# Sequence variants of a minibinder against a WYL domain-containing protein

The target was a WYL domain-containing protein from Bacillaceae.

Target sequence: MIRIIERSLVDRCPIEIIYMNSELECSKRRILVKKVQKEYILAYCYFRKDIRNFRIHDILAASPILFHSGRTLSRPDYTK

Starting binder sequence: NFEKEVERVYKIMNEIVEELKKKHKVKKMVFELDAKPINLGGLPAVAFDIEVIIPVKSKKEGLQIMNDFDKMLEERLQ

The two are predicted to dock like this:
């Protein structure tokens, strides 16, 4: 997990996390890590369009973004 | 087209959410979807930003539901 977070910082690439807040809410979010601190990371949250602190111990999973969701759009209308 | 693909994905995600609520007996599961057209190697595509939020009893339950969500979404977007 920490390797994926550090790679997001170094490579400036977005990652996806599963996060558990103090209110027993689990969330899945796309973030860009900006700074790694002892207990927290600073990351841009794409959906919120804001920089947030995430407690490292509350990050349940992190993964590189392996695919863009969505299909390659077809070109049939152009050919007709 | 862009709008039809966004609508298709939204519909798929609603179906997944309803199925997961039944499977895991969750009373509330919400998602937000943001989409924009992009180019992947010269081909038009749609990039989706997804936020999913569920109240859960434990970290283990949260991970299980999110893993199920990912698997179901990947299978149905194919």
């Amino acid at each position: 997990m920490i390797r994926i977070i550090e790679r997001s910082l170094v490579d400036r690439c977005p990652i996806e996390i599963i996060y558990m807040n103090s209110e027993l809410e689990c969330s899945k979010r796309r973030i860009l890590v900006k700074k790694v601190q002892k207990e927290y990371i600073l990351a841009y949250c794409y959906f919120r369009k804001d920089i947030r602190n995430f407690r490292i111990h509350d990050i349940l999973a992190a993964s590189p973004i392996l695919f863009h969701s969505g299909r390659t759009l077809s070109r049939p209308d152009y050919t007709k | 087209n862009f709008e039809k693909e966004v609508e298709r994905v939204y519909k798929i995600m609603n179906e997944i959410v309803e199925e997961l609520k039944k499977k895991h007996k969750v009373k509330k599961m919400v998602f937000e979807l943001d989409a924009k057209p992009i180019n992947l190697g010269g081909l038009p595509a749609v990039a989706f930003d997804i936020e999913v939020i569920i109240p859960v009893k434990s970290k283990k339950e949260g991970l299980q539901i999110m893993n199920d969500f990912d698997k179901m979404l990947e299978e149905r977007l194919q």

All structures were predicted, and every binding outcome was derived from scoring those modelled interfaces rather than from measurement.

## 1. V46->I

The binder replacement V46->I scored level with the starting design, which remained the current lead. In the binder's second strand, valine had rested against target L73, whereas isoleucine only grazed target T72 and L73. A hydrogen bond from binder E5 to the backbone of target R71 was also lost. The extra methyl group brought no evident improvement in fit.

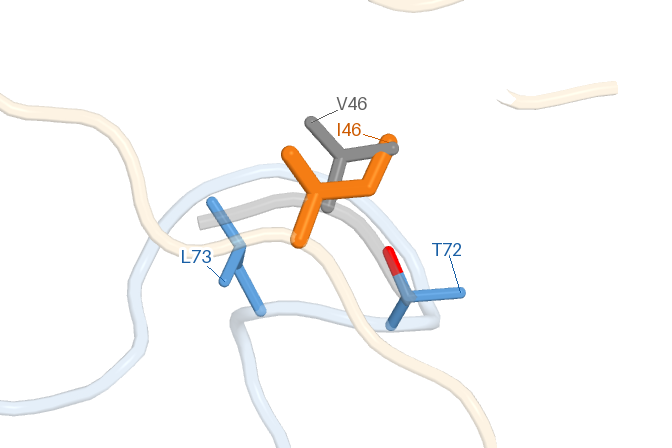
Binder V46->I is shown with the old side chain in gray, the new one in orange and target T72 and L73 in blue. Each close-up shows one of several predicted models, with close polar atoms joined by dashes; the discussion ignores those that don't recur across predictions.

## 2. K71->E

With K71->E, predicted binding was essentially unchanged, and the replacement was not kept. Neither residue at this position in the binder's second helix made a persistent contact with the target, which probably explained the tolerance of a charge reversal. Elsewhere, binder E5 lost its hydrogen bond to target R71, and binder V46 its contact with target L73.

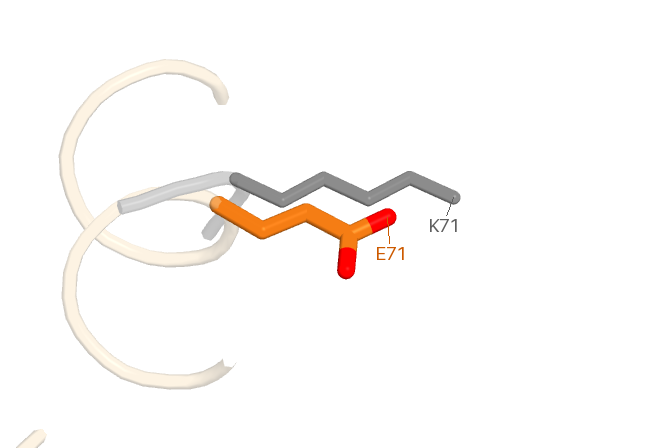
Binder K71->E is shown with no target residue near enough to be drawn.

## 3. V56->E

The V56->E design was predicted to bind more weakly than the current lead and was set aside. Binder V56, in the loop after the second strand, had lain against target M20 and C26 while its backbone hydrogen-bonded to that of target L24. The variant could not be placed reliably on the target, so its contacts were unknown. A carboxylate was probably ill suited to these largely nonpolar, sulfur-containing neighbors, which could offer little in return for the water it would shed.

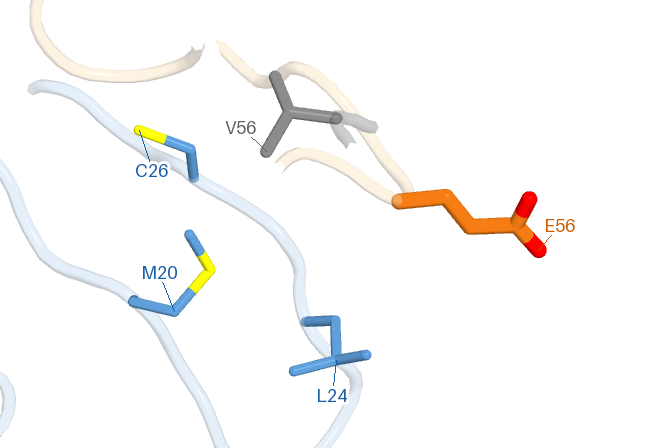
Binder V56->E is shown with target M20, L24 and C26.

## 4. V52->Y

V52->Y scored below the current lead and was not carried forward. Binder V52, in the second strand, had formed a main-chain hydrogen bond with target K28, as occurs between paired strands. The tyrosine design gave no dependable binding geometry. Because tyrosine has the same backbone groups, the likelier difficulty was its side chain, which is much bulkier and lacks valine's β-branching.

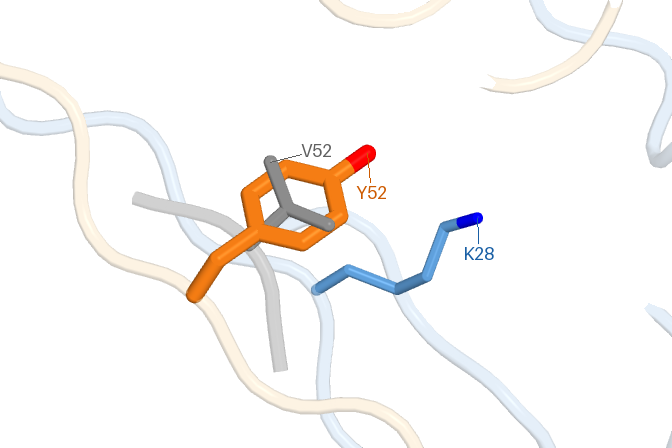
Binder V52->Y is shown beside target K28.

## 5. M66->W

The design carrying M66->W scored far below the current lead, and methionine was retained. From the second helix, binder M66 had reached across target I18, C26, S27 and K28. With tryptophan, the arrangement of the complex was uncertain. A flexible, unbranched methionine can mold itself to a strand surface, and a large, rigid indole plausibly could not fit the same space.

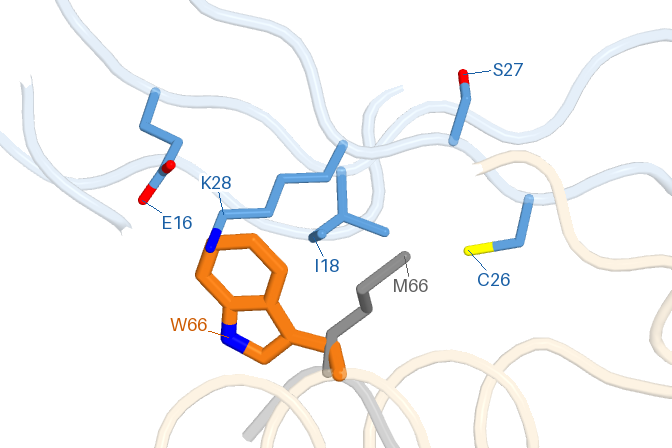
Binder M66->W is shown with target E16, I18, C26, S27 and K28.

## 6. V52->Q

With V52->Q, the binder was predicted to bind more weakly than the current lead, so valine stayed. The model was too uncertain to show whether the backbone pairing with target K28 survived. Glutamine and tyrosine are both longer and more polar than valine, and neither is β-branched. Together they suggested that this strand position preferred a compact, nonpolar residue.

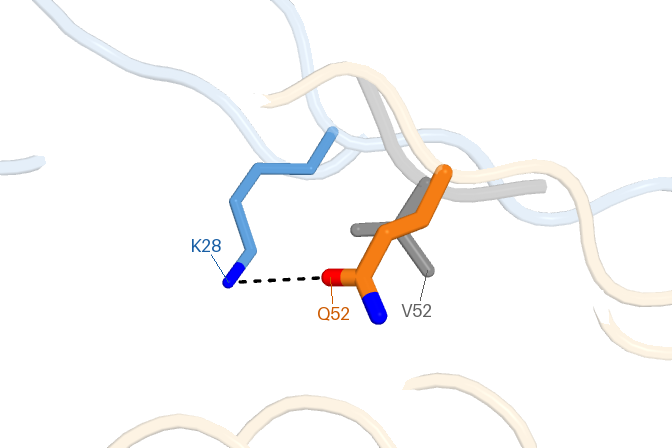
Binder V52->Q is shown beside target K28.

## 7. D49->I

The D49->I design was predicted to bind more tightly and became the current lead. Binder D49, in the second strand, had lain against target R30 and formed a salt bridge with it. Isoleucine gave up the charge pair but kept the contact and also reached target F47. Nonpolar packing against that ring, perhaps helped by isoleucine's preference for strands, apparently outweighed the lost bridge. The gain came despite three further losses: the hydrogen bond from binder E5 to target R71, and the contacts of binder V46 and I54 with target L73 and C26, respectively.

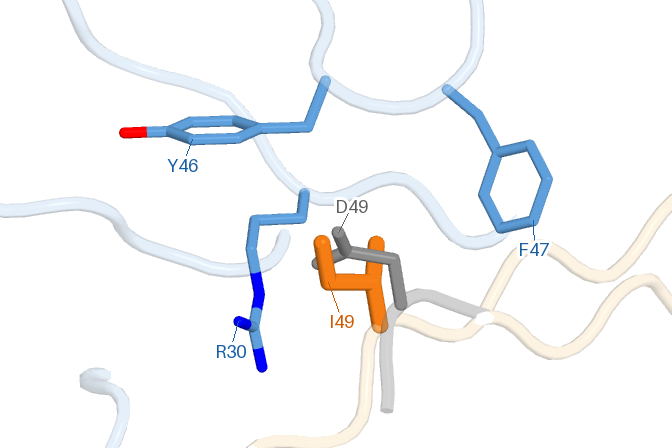
Binder D49->I is shown with target R30, Y46 and F47.

## 8. P55->K

P55->K scored about the same as the current lead and was not adopted. At the end of the binder's second strand, proline had only brushed target L24 and E25. Lysine hydrogen-bonded to the backbone of target E23 and settled against L24, but these added contacts with the target loop gave no clear predicted benefit.

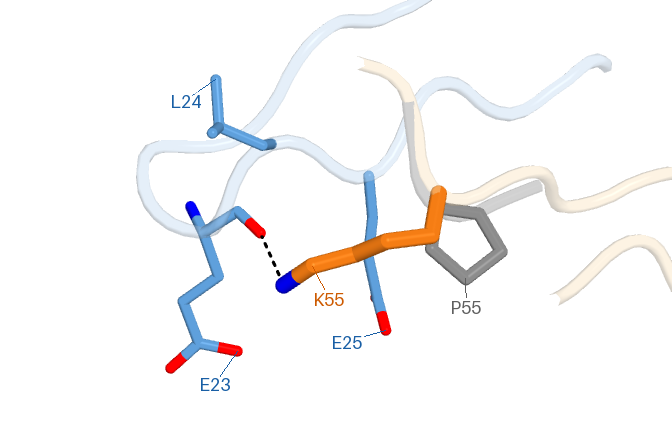
Binder P55->K is shown with target E23, L24 and E25.

## 9. A47->D

A47->D scored above the current lead and was carried forward alongside I49. Binder A47, in the second strand, had made only marginal contact with target H68. Aspartate formed a salt bridge with target R30 and both touched and hydrogen-bonded to target T72. These interactions probably accounted for the gain, although binder D70 now lay near the similarly charged target E16. Target R30 thus regained an acidic partner while binder position 49 stayed hydrophobic.

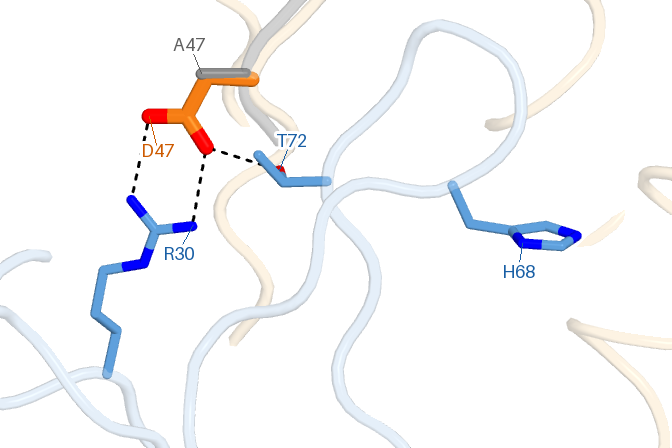
Binder A47->D is shown with target R30, H68 and T72.

## 10. V52->Y and I53->R

The design combining V52->Y and I53->R was predicted to bind far more weakly than the current lead, and neither replacement was kept. In the second strand, binder Y52 preserved valine's backbone hydrogen bond and packing with target K28. Binder R53 lay against target E25, as isoleucine had, but brought a positive charge close to target R48. Binder E51 lost its salt bridge with target R29, and binder D70 was no longer near target E16. Repulsion and the lost bridge may have contributed, but tyrosine alone had already been unfavorable in design 4, and arginine was not tested separately.

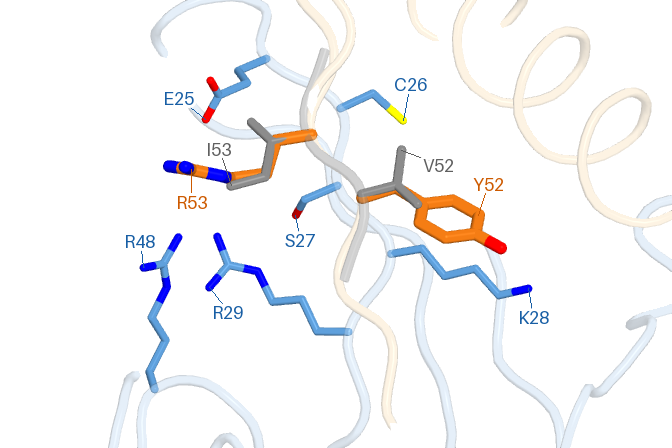
Binder V52->Y and I53->R are shown with target E25 through R29 and R48.

## 11. I54->L

I54->L made no appreciable difference to predicted binding, and the current lead stood. Both isomers, in the binder's second strand, contacted target C26 and shared a main-chain hydrogen bond with it. The position of the side-chain branch seemed to matter little here.

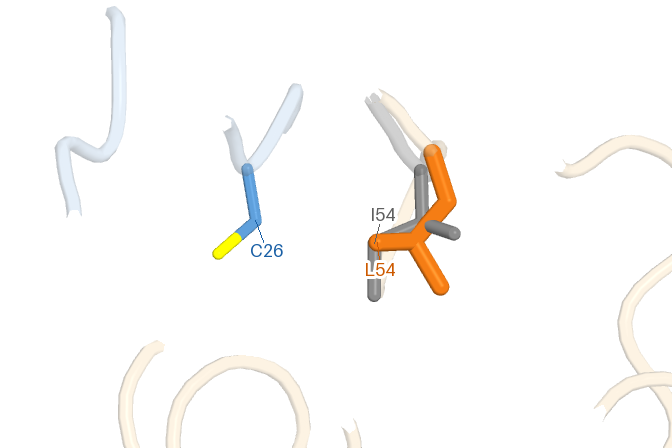
Binder I54->L is shown beside target C26.

## 12. E32->G and P55->K

Together, E32->G and P55->K scored above the current lead, and this design took its place. In the binder's first strand, E32 had leaned on target F47, which glycine scarcely reached. Binder K55 again replaced proline's light contacts with a hydrogen bond to the target E23 backbone and packing against target L24.

Elsewhere, binder K28 gained a salt bridge with target E25, and binder I50 met target K28. Binder I49 exchanged its contact with target R30 for one with target Y46, while binder V46 lost a backbone hydrogen bond to target T72. Removing a glutamate beside the aromatic ring may have let the interface settle differently. However, G32 was never tested alone and K55 had been neutral in an earlier lead, so the gain could be assigned only to the pair.

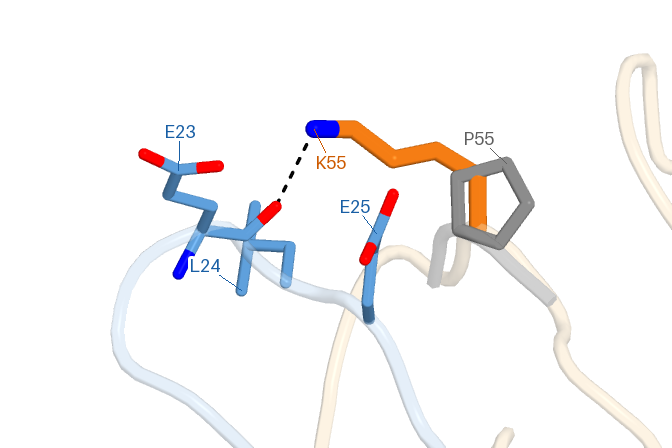
Binder P55->K is shown with target E23, L24 and E25.

## 13. A45->E

The A45->E design scored on a par with the current lead and was not retained. Alanine, early in the binder's second strand, had sat against target G70, whereas glutamate only skimmed target G70 and R71 and formed no salt bridge with the arginine. The contact between binder I50 and target K28 disappeared without evident cost.

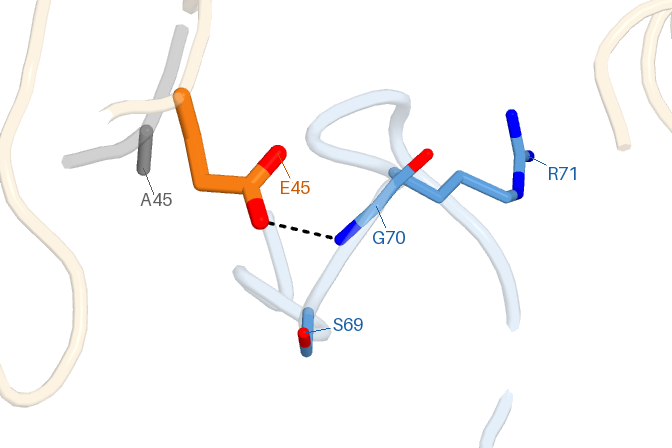
Binder A45->E is shown with target S69, G70 and R71.

## 14. F48->Y

With F48->Y, the binder was predicted to bind about as tightly as the current lead, which was kept. Either aromatic residue in the second strand lay against target R71 and L73, with backbone hydrogen bonds to target R30 and T72. The added hydroxyl found no new partner on the target.

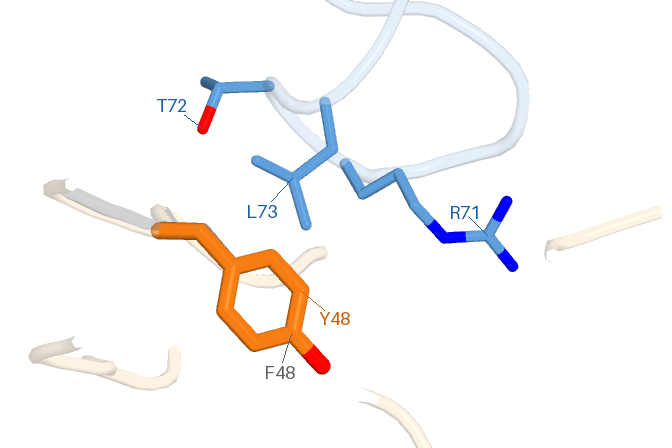
Binder F48->Y is shown with target R71, T72 and L73.

## 15. F48->D and L63->G

The double replacement F48->D and L63->G scored level with the current lead and was not carried forward. Binder D48 kept the backbone hydrogen bond to target R30 but traded the ring's packing and the bond to target T72 for a salt bridge with target R71. In the second helix, glycine lost leucine's contacts with target I18 and L60, and binder I50 also parted from target K28. Meanwhile, binder E5 came against target R71, and binder P44 and V46 gained main-chain hydrogen bonds with target L73 and R71, respectively. The new interactions along this target loop may have offset the lost packing, although neither replacement was examined alone.

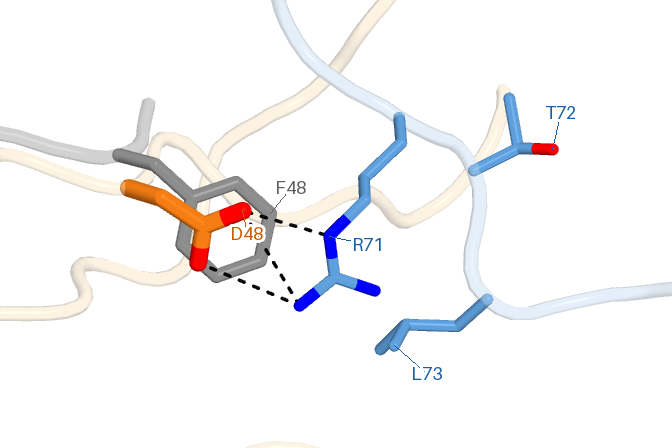
Binder F48->D is shown with target R71, T72 and L73.

## 16. K55->R

K55->R left predicted binding about the same, so lysine was retained. Arginine preserved the hydrogen bond to the target E23 backbone but no longer rested on target L24, while binder I54 regained contact with target C26. The two long, basic residues appeared interchangeable at this strand end.

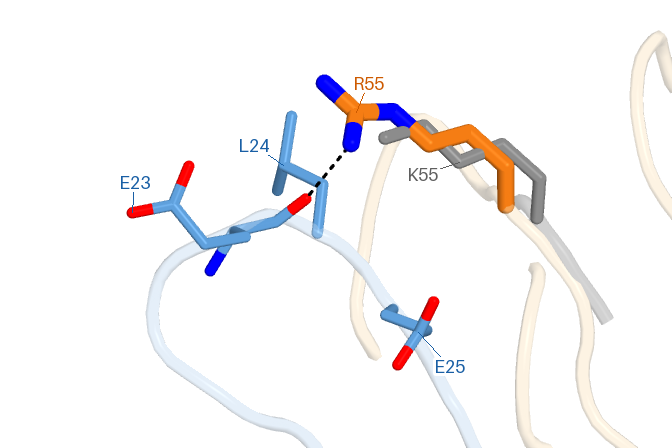
Binder K55->R is shown with target E23, L24 and E25.

## 17. K11->S

The K11->S design scored neither clearly above nor below the current lead and was set aside. Position 11, in the binder's first helix, had no lasting contact with the target as either lysine or serine, consistent with the neutral result.

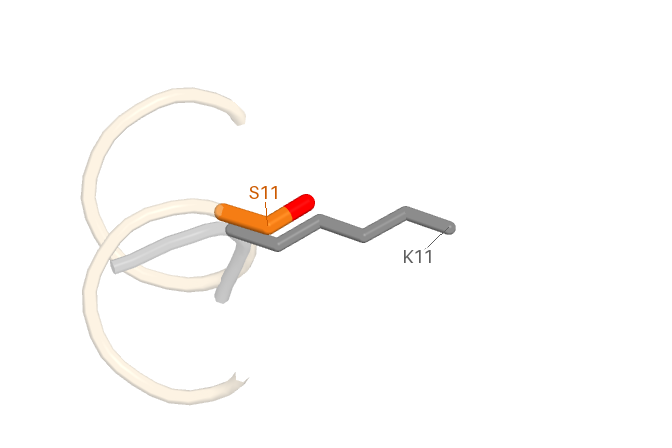
Binder K11->S is shown with no target residue within drawing distance.

## 18. R8->E

R8->E scored much like the current lead and did not displace it. Binder R8, in the first helix, had been near the positive charge of target R71. Glutamate removed that potential repulsion but made no stable contact of its own, and binder I50 lost its contact with target K28. The proximity of the two arginines had probably cost little.

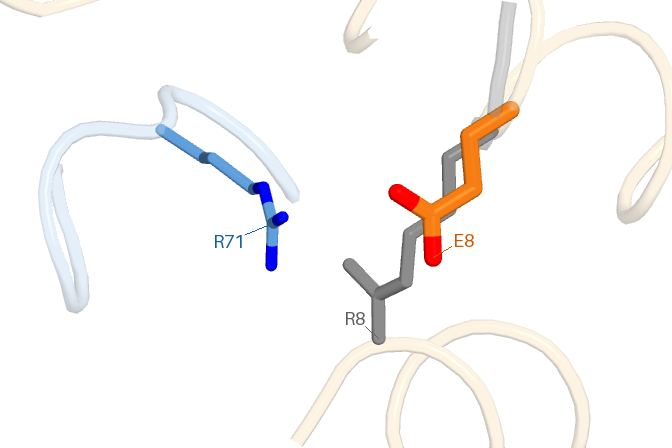
Binder R8->E is shown with target R71.

## Final design and predicted interface preferences

Design 12 was the best overall. It carried E32->G, A47->D, D49->I and P55->K, scored far above the starting design and had a confidently predicted interface.

Final binder sequence: NFEKEVERVYKIMNEIVEELKKKHKVKKMVFGLDAKPINLGGLPAVDFIIEVIIKVKSKKEGLQIMNDFDKMLEERLQ

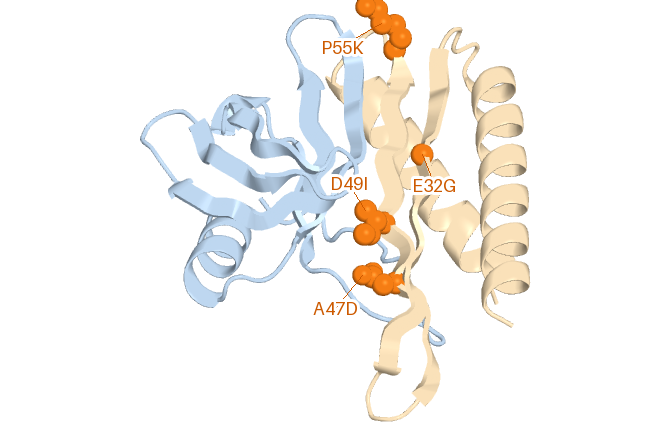
The whole final complex is shown with the target in pale blue, the binder in pale orange and the side chains that differ from the start as orange spheres.

The predictions favored a binder strand paired with the target's backbone, joining binder V52, I54 and the adjoining V56 to target K28, C26 and L24. Compact nonpolar residues suited this stretch: valine at 52 and 56, and isoleucine or leucine at 54. Flexible binder M66 covered the neighboring surface around target I18. Binder L63 also lay there, although its removal was tolerated in combination with F48->D.

Along the same strand, the models preferred a hydrophobic residue at binder position 49, against target Y46 and F47, and an aspartate at 47, within reach of target R30 and T72. Binder E51 formed salt bridges with target R29 and R48 but was never varied. Glycine at binder position 32 was favored in combination with lysine at 55, where arginine served equally well. The replacements tried at binder positions 8, 11, 45, 46, 48 and 71 made little difference.

The predictions disfavored glutamate at binder position 56, tyrosine or glutamine at 52 and, most strongly, tryptophan at 66 or the combination of Y52 with an arginine at 53, close to target R48.